# Side-chain swaps in a nanobody against DivK

The target was the polar-differentiation response regulator DivK from Piscirickettsiaceae.

Target sequence: MESFKILLVEDNLVNQKVAVALLEKMGYQADITANGQEALEALAQTPYDLILMDCQMPVKDGYETTRAIRALDNPLSDIPIIAMTANAMAGDDEKCYEAGMNDYMTKPINSKLMAEKIDAFAKRKNAAKQVNKHC

Starting nanobody, numbered sequentially rather than by an antibody scheme: QVQLQESGGGLVQAGGSLRLSCAASGSIESIHRSGWYRQAPGKLRELVAAIRSSGSTNYADSVKGRFTISRDNAKNTVYLQMNSLKAEDTAVYYCNARIEEGVLIDLYWGQGTQVTVSS

This is the structural model for those sequences.
Amino acid sequence: MESFKILLVEDNLVNQKVAVALLEKMGYQADITANGQEALEALAQTPYDLILMDCQMPVKDGYETTRAIRALDNPLSDIPIIAMTANAMAGDDEKCYEAGMNDYMTKPINSKLMAEKIDAFAKRKNAAKQVNKHC
Amino acid sequence: QVQLQESGGGLVQAGGSLRLSCAASGSIESIHRSGWYRQAPGKLRELVAAIRSSGSTNYADSVKGRFTISRDNAKNTVYLQMNSLKAEDTAVYYCNARIEEGVLIDLYWGQGTQVTVSS
């Protein structure tokens, strides 16, 4: 059975370690990149199933990175992207959706909510593979 | 599974009009947000217009006053009425929709429809 491949895009080393620890407790592993440019390079090498995208990063932020991913001329342009944002003010969800993100979570990350969202995407991937096999 | 199907694209002369449609099919509990985006060769995909379930809309500055987004909730279809078209509006137009399926709210994209505006 193929694993569910997660890319974590996060520039802060402490936040990286916290997110990885949470993912490991849920039974998931993640590759880590520190900015949007590294994330695009990683996508060129590995077909990830889900991106956890920090919105506020230097160089290329999560919104710019998402726009670049959606502009790709290949199936990775549809990859699920869940934003991680520090701000839950009115209108901040529209920033995420405008950039093309699937969903968002506010920091500090609720581990139960994170698990629910990731598990749902993983189950959807498995169901899609079963449908394709029945053709 | 939810699928989005765009229609209404084509070739039109500058100053003309087109109406794009995006029909959503499949297992849909509710649609939270629908949007139209466009991508010209060598450019990023940019927002054109969005409509939320509340009815509130958002437009790119370059299309304000010329384009109108609307919905038919009974048909799960979103429309983009494009008037006073310009050569710079030439692009592939994609719809997307943020749709609730049980506990998961997810984003779906259409495959795109070409709009070409000739002078």

Every structure and binding outcome here was computed, and none was measured.

Variant 1. With tyrosine in place of the binder's Arg98, in CDR3, DivK was predicted to find the nanobody an essentially unchanged partner. The arginine had rested against the target's Tyr97, hydrogen-bonded to the backbone of Asn102 and formed a salt bridge with Asp103. Tyrosine gave up the salt bridge but lay against DivK's Tyr97 and Asn102 and bonded to the backbone of Tyr97 and Met101. A ring with a polar tip was apparently a fair trade for the charge. The starting design remained the baseline, the best design so far.

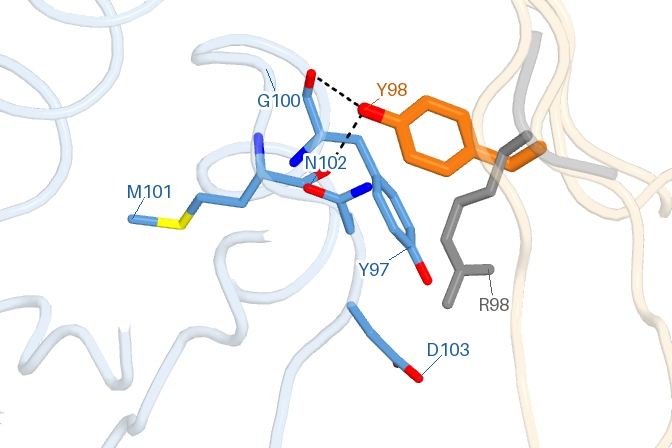
Tyrosine (orange) in place of the binder's Arg98 (gray), with target residues in blue, including Tyr97, Met101, Asn102 and Asp103. Each close-up shows one of several predicted models, with close polar atoms joined by dashes; some don't hold up in repeat predictions, and the text doesn't count them.

Variant 2. Predicted affinity with arginine in place of Leu104, also in CDR3, turned out lower. Leucine had nestled against the target's Ala120 and Arg124. The variant could not be placed reliably on DivK, so its contacts were unknown, but a positive charge would plausibly be unwelcome beside that alanine and arginine. The baseline kept its leucine.

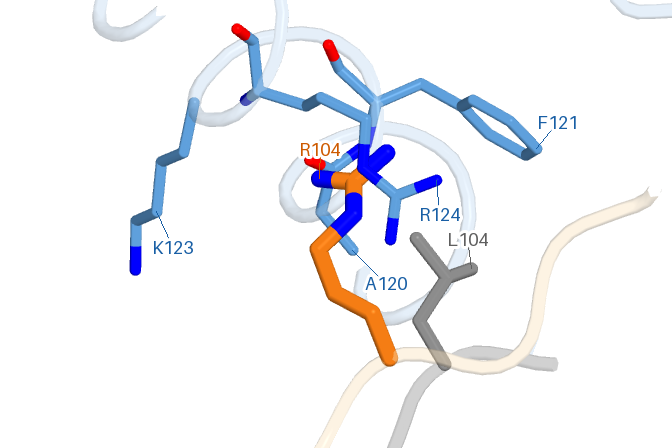
Arginine in place of Leu104, overlaid on the earlier design's pose, with the target's Ala120, Phe121, Lys123 and Arg124.

Variant 3. With phenylalanine in place of Leu104, computed affinity for the target was about the same. The ring touched DivK's Ala120 and Arg124, just as leucine had. The site seemed to accept a larger nonpolar group, but the extra bulk found no new partner, and the swap was not kept.

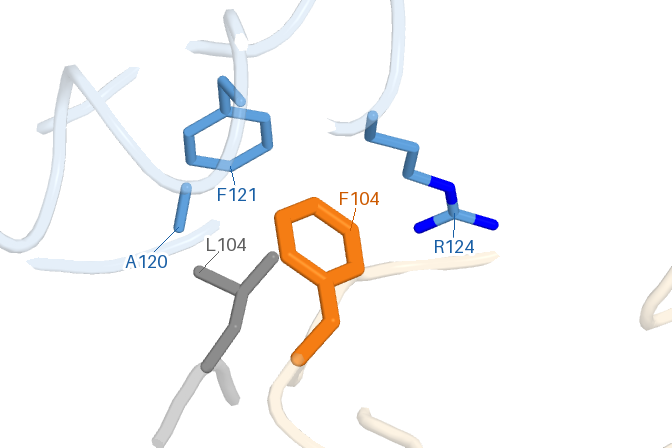
Phenylalanine in place of Leu104, with the target's Ala120, Phe121 and Arg124.

Variant 4. The design with isoleucine in place of Leu104 behaved as an improved binder in the predictions. Isoleucine held on to the target's Ala120 and Arg124 and also reached Phe121. It is the same size as leucine but branches closer to the backbone, so the gain may have come from shape. Elsewhere, the binder's His32 and Ile105 picked up contacts with DivK's Tyr97 and Asp103, respectively, while the binder's Arg45 and Asp106 lost hydrogen bonds. This variant became the baseline.

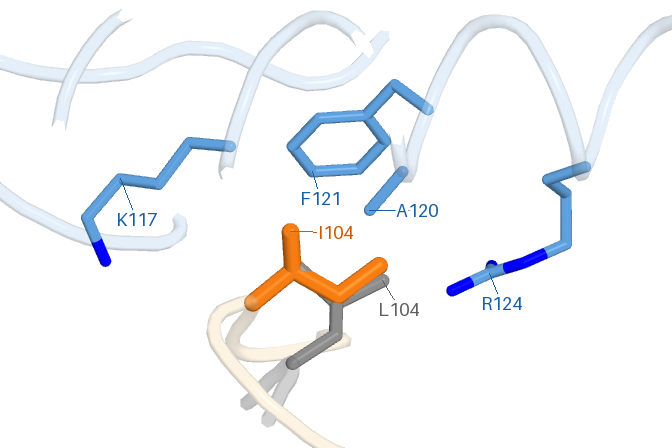
Isoleucine in place of Leu104, with the target's Lys117, Ala120, Phe121 and Arg124.

Variant 5. Alanine in place of Arg98 was predicted to make the nanobody a much looser binder than the new baseline. There, the arginine had leaned on the target's Tyr97 and hydrogen-bonded to the backbone of Met101. No trustworthy complex emerged with alanine. Its methyl group probably could not replace those contacts, and nothing else had been changed to compensate. The arginine stayed.

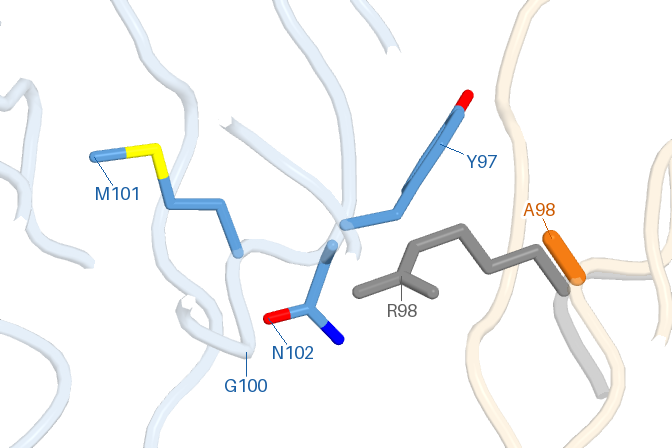
Alanine in place of Arg98, with the target's Tyr97, Gly100, Met101 and Asn102.

Variant 6. Phenylalanine in place of Arg33, in CDR1, was modelled as unfavorable for binding. The arginine had formed a salt bridge with the target's Glu94 and touched Tyr97. Phenylalanine kept Tyr97 and added Glu98, but could not pair with a charge. The binder's Arg52 also lost its salt bridge to DivK's Asp93, and His32 of the binder left the target's Tyr97. In this background the losses seemed to outweigh the new contacts, and the baseline stood.

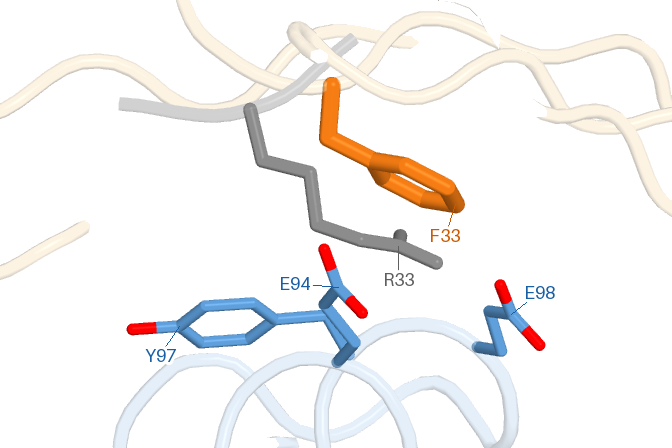
Phenylalanine in place of Arg33, with the target's Glu94, Tyr97 and Glu98.

Variant 7. With valine in place of Arg52, in CDR2, DivK was expected to find the nanobody a looser partner. Arginine had made salt bridges with the target's Asp93 and Glu94, whereas valine only grazed Glu94. The short side chain likely surrendered those interactions without reaching anything useful in return. The swap was dropped.

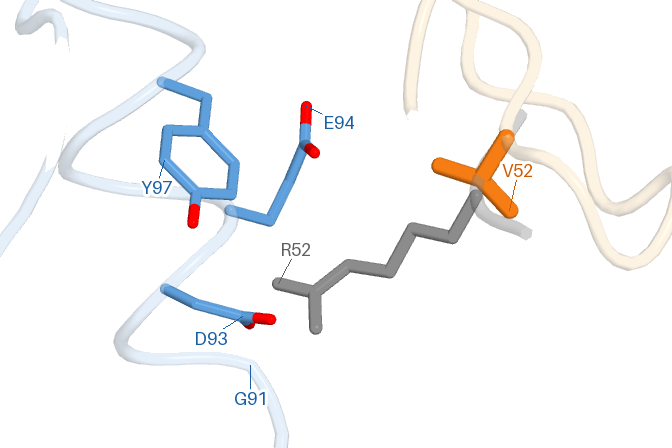
Valine in place of Arg52, with the target's Asp93, Glu94 and Tyr97.

Variant 8. Computed affinity with histidine in place of Arg52 turned out roughly unchanged. The salt bridges to the target's Asp93 and Glu94 disappeared again, but the histidine ring settled against DivK's Tyr97. Set beside the valine result, this suggested that the charge was replaceable as long as another substantial contact took over. The baseline retained Arg52.

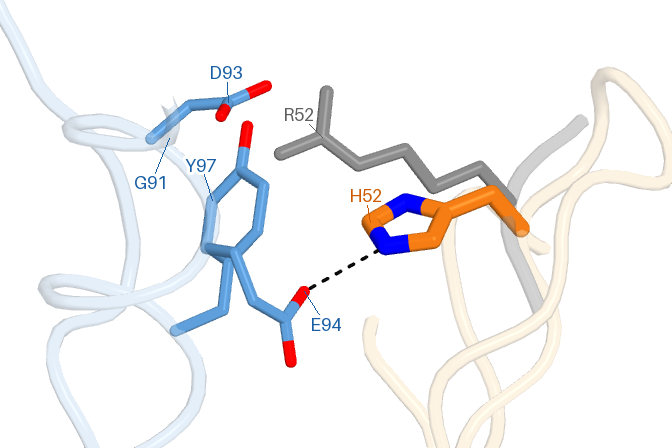
Histidine in place of Arg52, with the target's Asp93, Glu94 and Tyr97.

Variant 9. With glutamine in place of Leu107, in CDR3, predicted affinity was reduced. Leucine had lain over the target's Gly100, where the lack of a side chain can let a nonpolar group sit close to the backbone. The variant's position on DivK was uncertain, but a polar amide may have suited that surface less well. Leu107 stayed in the baseline.

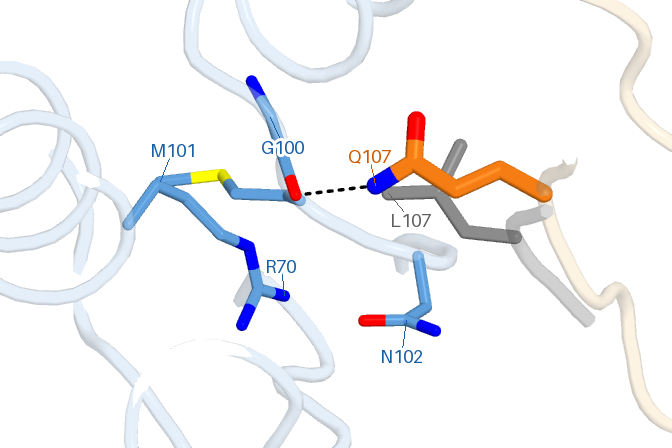
Glutamine in place of Leu107, with the target's Arg70, Gly100, Met101 and Asn102.

Variant 10. The design with serine in place of Leu107 behaved as a severely compromised binder in the modelling. It too lacked a dependable bound structure. Serine is both polar and short, so it probably had even less than glutamine with which to cover the target's Gly100. The baseline was unchanged.

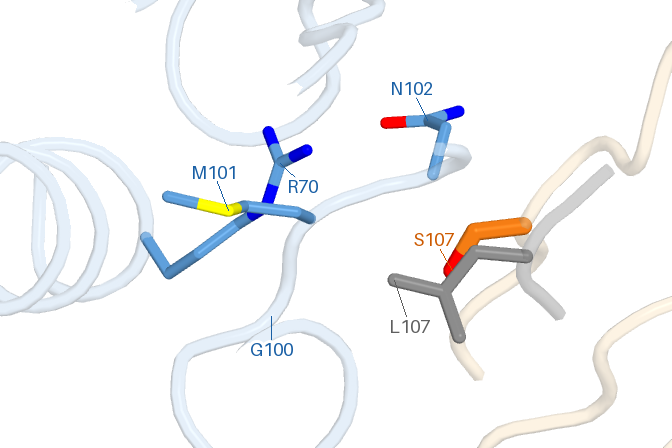
Serine in place of Leu107, with the target's Arg70, Gly100, Met101 and Asn102.

Variant 11. Isoleucine in place of Arg98 was predicted to make a far looser binder than the baseline. No convincing arrangement with DivK was found. Unlike arginine or tyrosine, isoleucine has no side-chain group that could bond to the backbone of the target's Met101, and nonpolar bulk alone apparently did not suffice in this background. The swap was discarded.

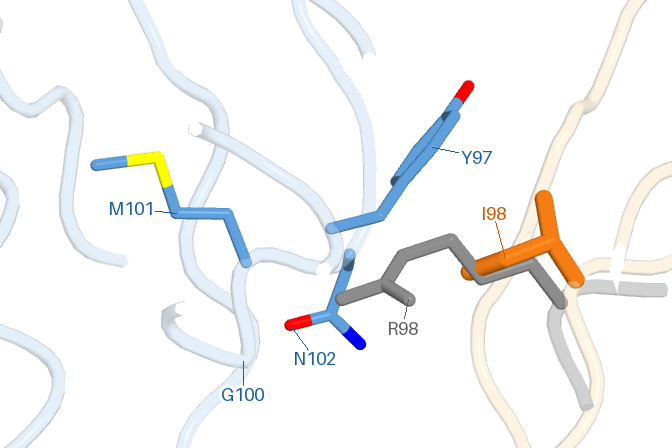
Isoleucine in place of Arg98, with the target's Tyr97, Gly100, Met101 and Asn102.

Variant 12. Tyrosine in place of Asn58 in CDR2, valine in place of Arg98 and threonine in place of Leu107 were together computed to be strongly unfavorable. In the baseline, the asparagine had just brushed DivK's Glu94, the arginine had engaged Tyr97 and Met101, and the leucine had covered Gly100. The variant yielded no reliable complex. Disturbing two sensitive CDR3 positions was a plausible cause, but no single swap could be blamed, and the set was not carried forward.

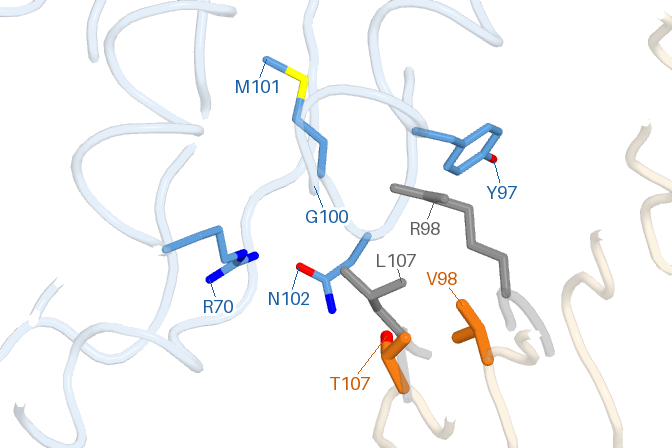
Valine in place of Arg98 and threonine in place of Leu107, with the target's Arg70, Tyr97, Gly100 and Met101.

Variant 13. With phenylalanine in place of Arg33, valine in place of Arg98 and lysine in place of Ile105 in CDR3, DivK was predicted to find the nanobody a tighter partner. Phe33 again exchanged the salt bridge to the target's Glu94 for contact with Glu98, while keeping Tyr97. Val98 also touched that tyrosine, without arginine's backbone bond. Where Ile105 had simply rested on DivK's Asn102 and Asp103, Lys105 formed a salt bridge with Asp103, reached Tyr97 and hydrogen-bonded to Asn102 through its own backbone. The lysine may have taken over the polar anchoring from Arg98, making a small nonpolar residue acceptable there. It was never tried alone, however, so the credit belonged to the combination. All three swaps joined Ile104 in the new baseline.

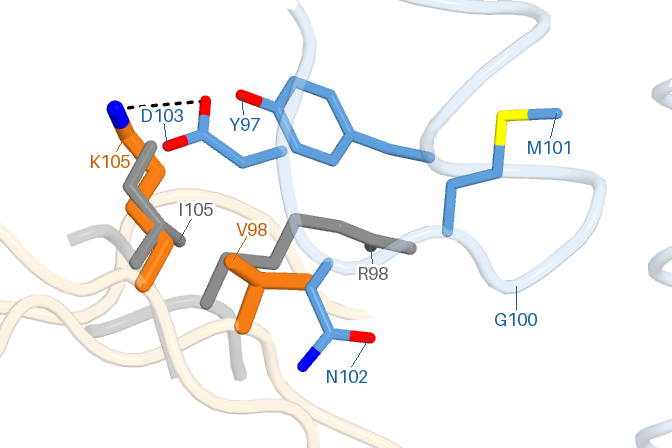
Lysine in place of Ile105 and valine in place of Arg98, with the target's Tyr97, Asn102 and Asp103.

Variant 14. Modelled affinity with serine in place of Glu29, in CDR1, turned out about the same. Neither side chain made a lasting contact with DivK, which likely explained why removing the charge mattered little. The binder's Ile104 regained contact with the target's Arg124, with no evident benefit. Glu29 was retained.

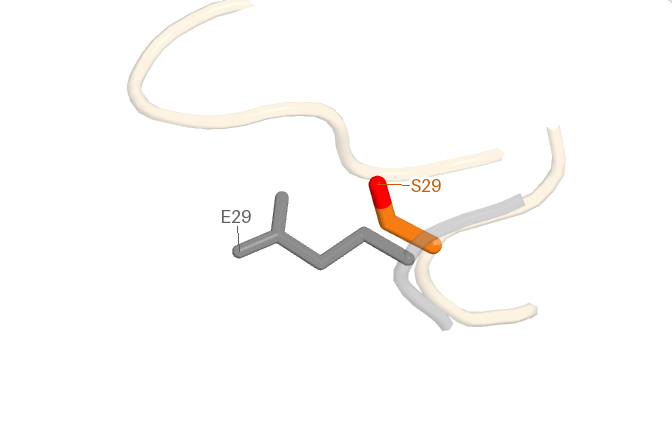
Serine in place of Glu29, with no target residue near enough to be drawn.

Variant 15. With valine in place of His32, in CDR1, predicted affinity improved. Histidine had both pressed against and hydrogen-bonded to the target's Tyr97, while valine kept only the packing. The binder's Ile104 again touched DivK's Arg124, but that had brought no gain in the previous variant. A compact nonpolar group may have fitted better beside the tyrosine, although the contacts alone did not explain the result. The swap was kept.

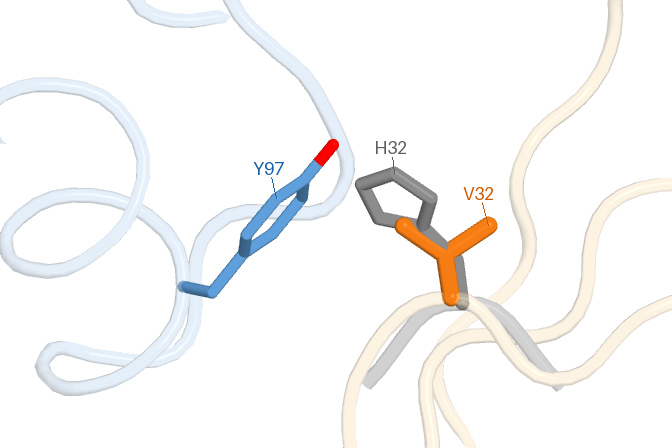
Valine in place of His32, with the target's Tyr97.

Variant 15 was the best design overall, carrying Val32, Phe33, Val98, Ile104 and Lys105. It was predicted to bind far better than the starting nanobody, with moderate confidence in the modelled interface.

Final sequence: QVQLQESGGGLVQAGGSLRLSCAASGSIESIVFSGWYRQAPGKLRELVAAIRSSGSTNYADSVKGRFTISRDNAKNTVYLQMNSLKAEDTAVYYCNAVIEEGVIKDLYWGQGTQVTVSS

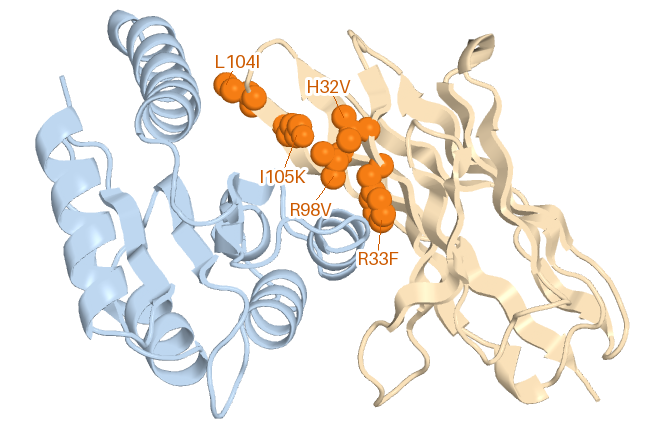
The whole final complex, with DivK in pale blue, the nanobody in pale orange and the side chains that differ from the start as orange spheres.

So what did DivK want from a binder? The predictions favored a nonpolar cluster around its Tyr97, supplied by the binder's Val32, Phe33 and Val98. They also favored complementary charges, with the binder's Arg52, Lys105 and Asp106 paired to the target's Asp93, Asp103 and Arg124, respectively, although histidine served about as well at position 52 when tried. Isoleucine was preferred at binder position 104, against DivK's Ala120, Phe121 and Arg124, and leucine at 107, against its Gly100 and Arg70.

On the binder, the predictions disfavored arginine at 104, valine at 52, and glutamine or serine at 107. Other choices depended on their company. Phe33 alone was a setback, and alanine or isoleucine alone at 98 a large one, yet Phe33 and Val98 were favored when they arrived together with Lys105.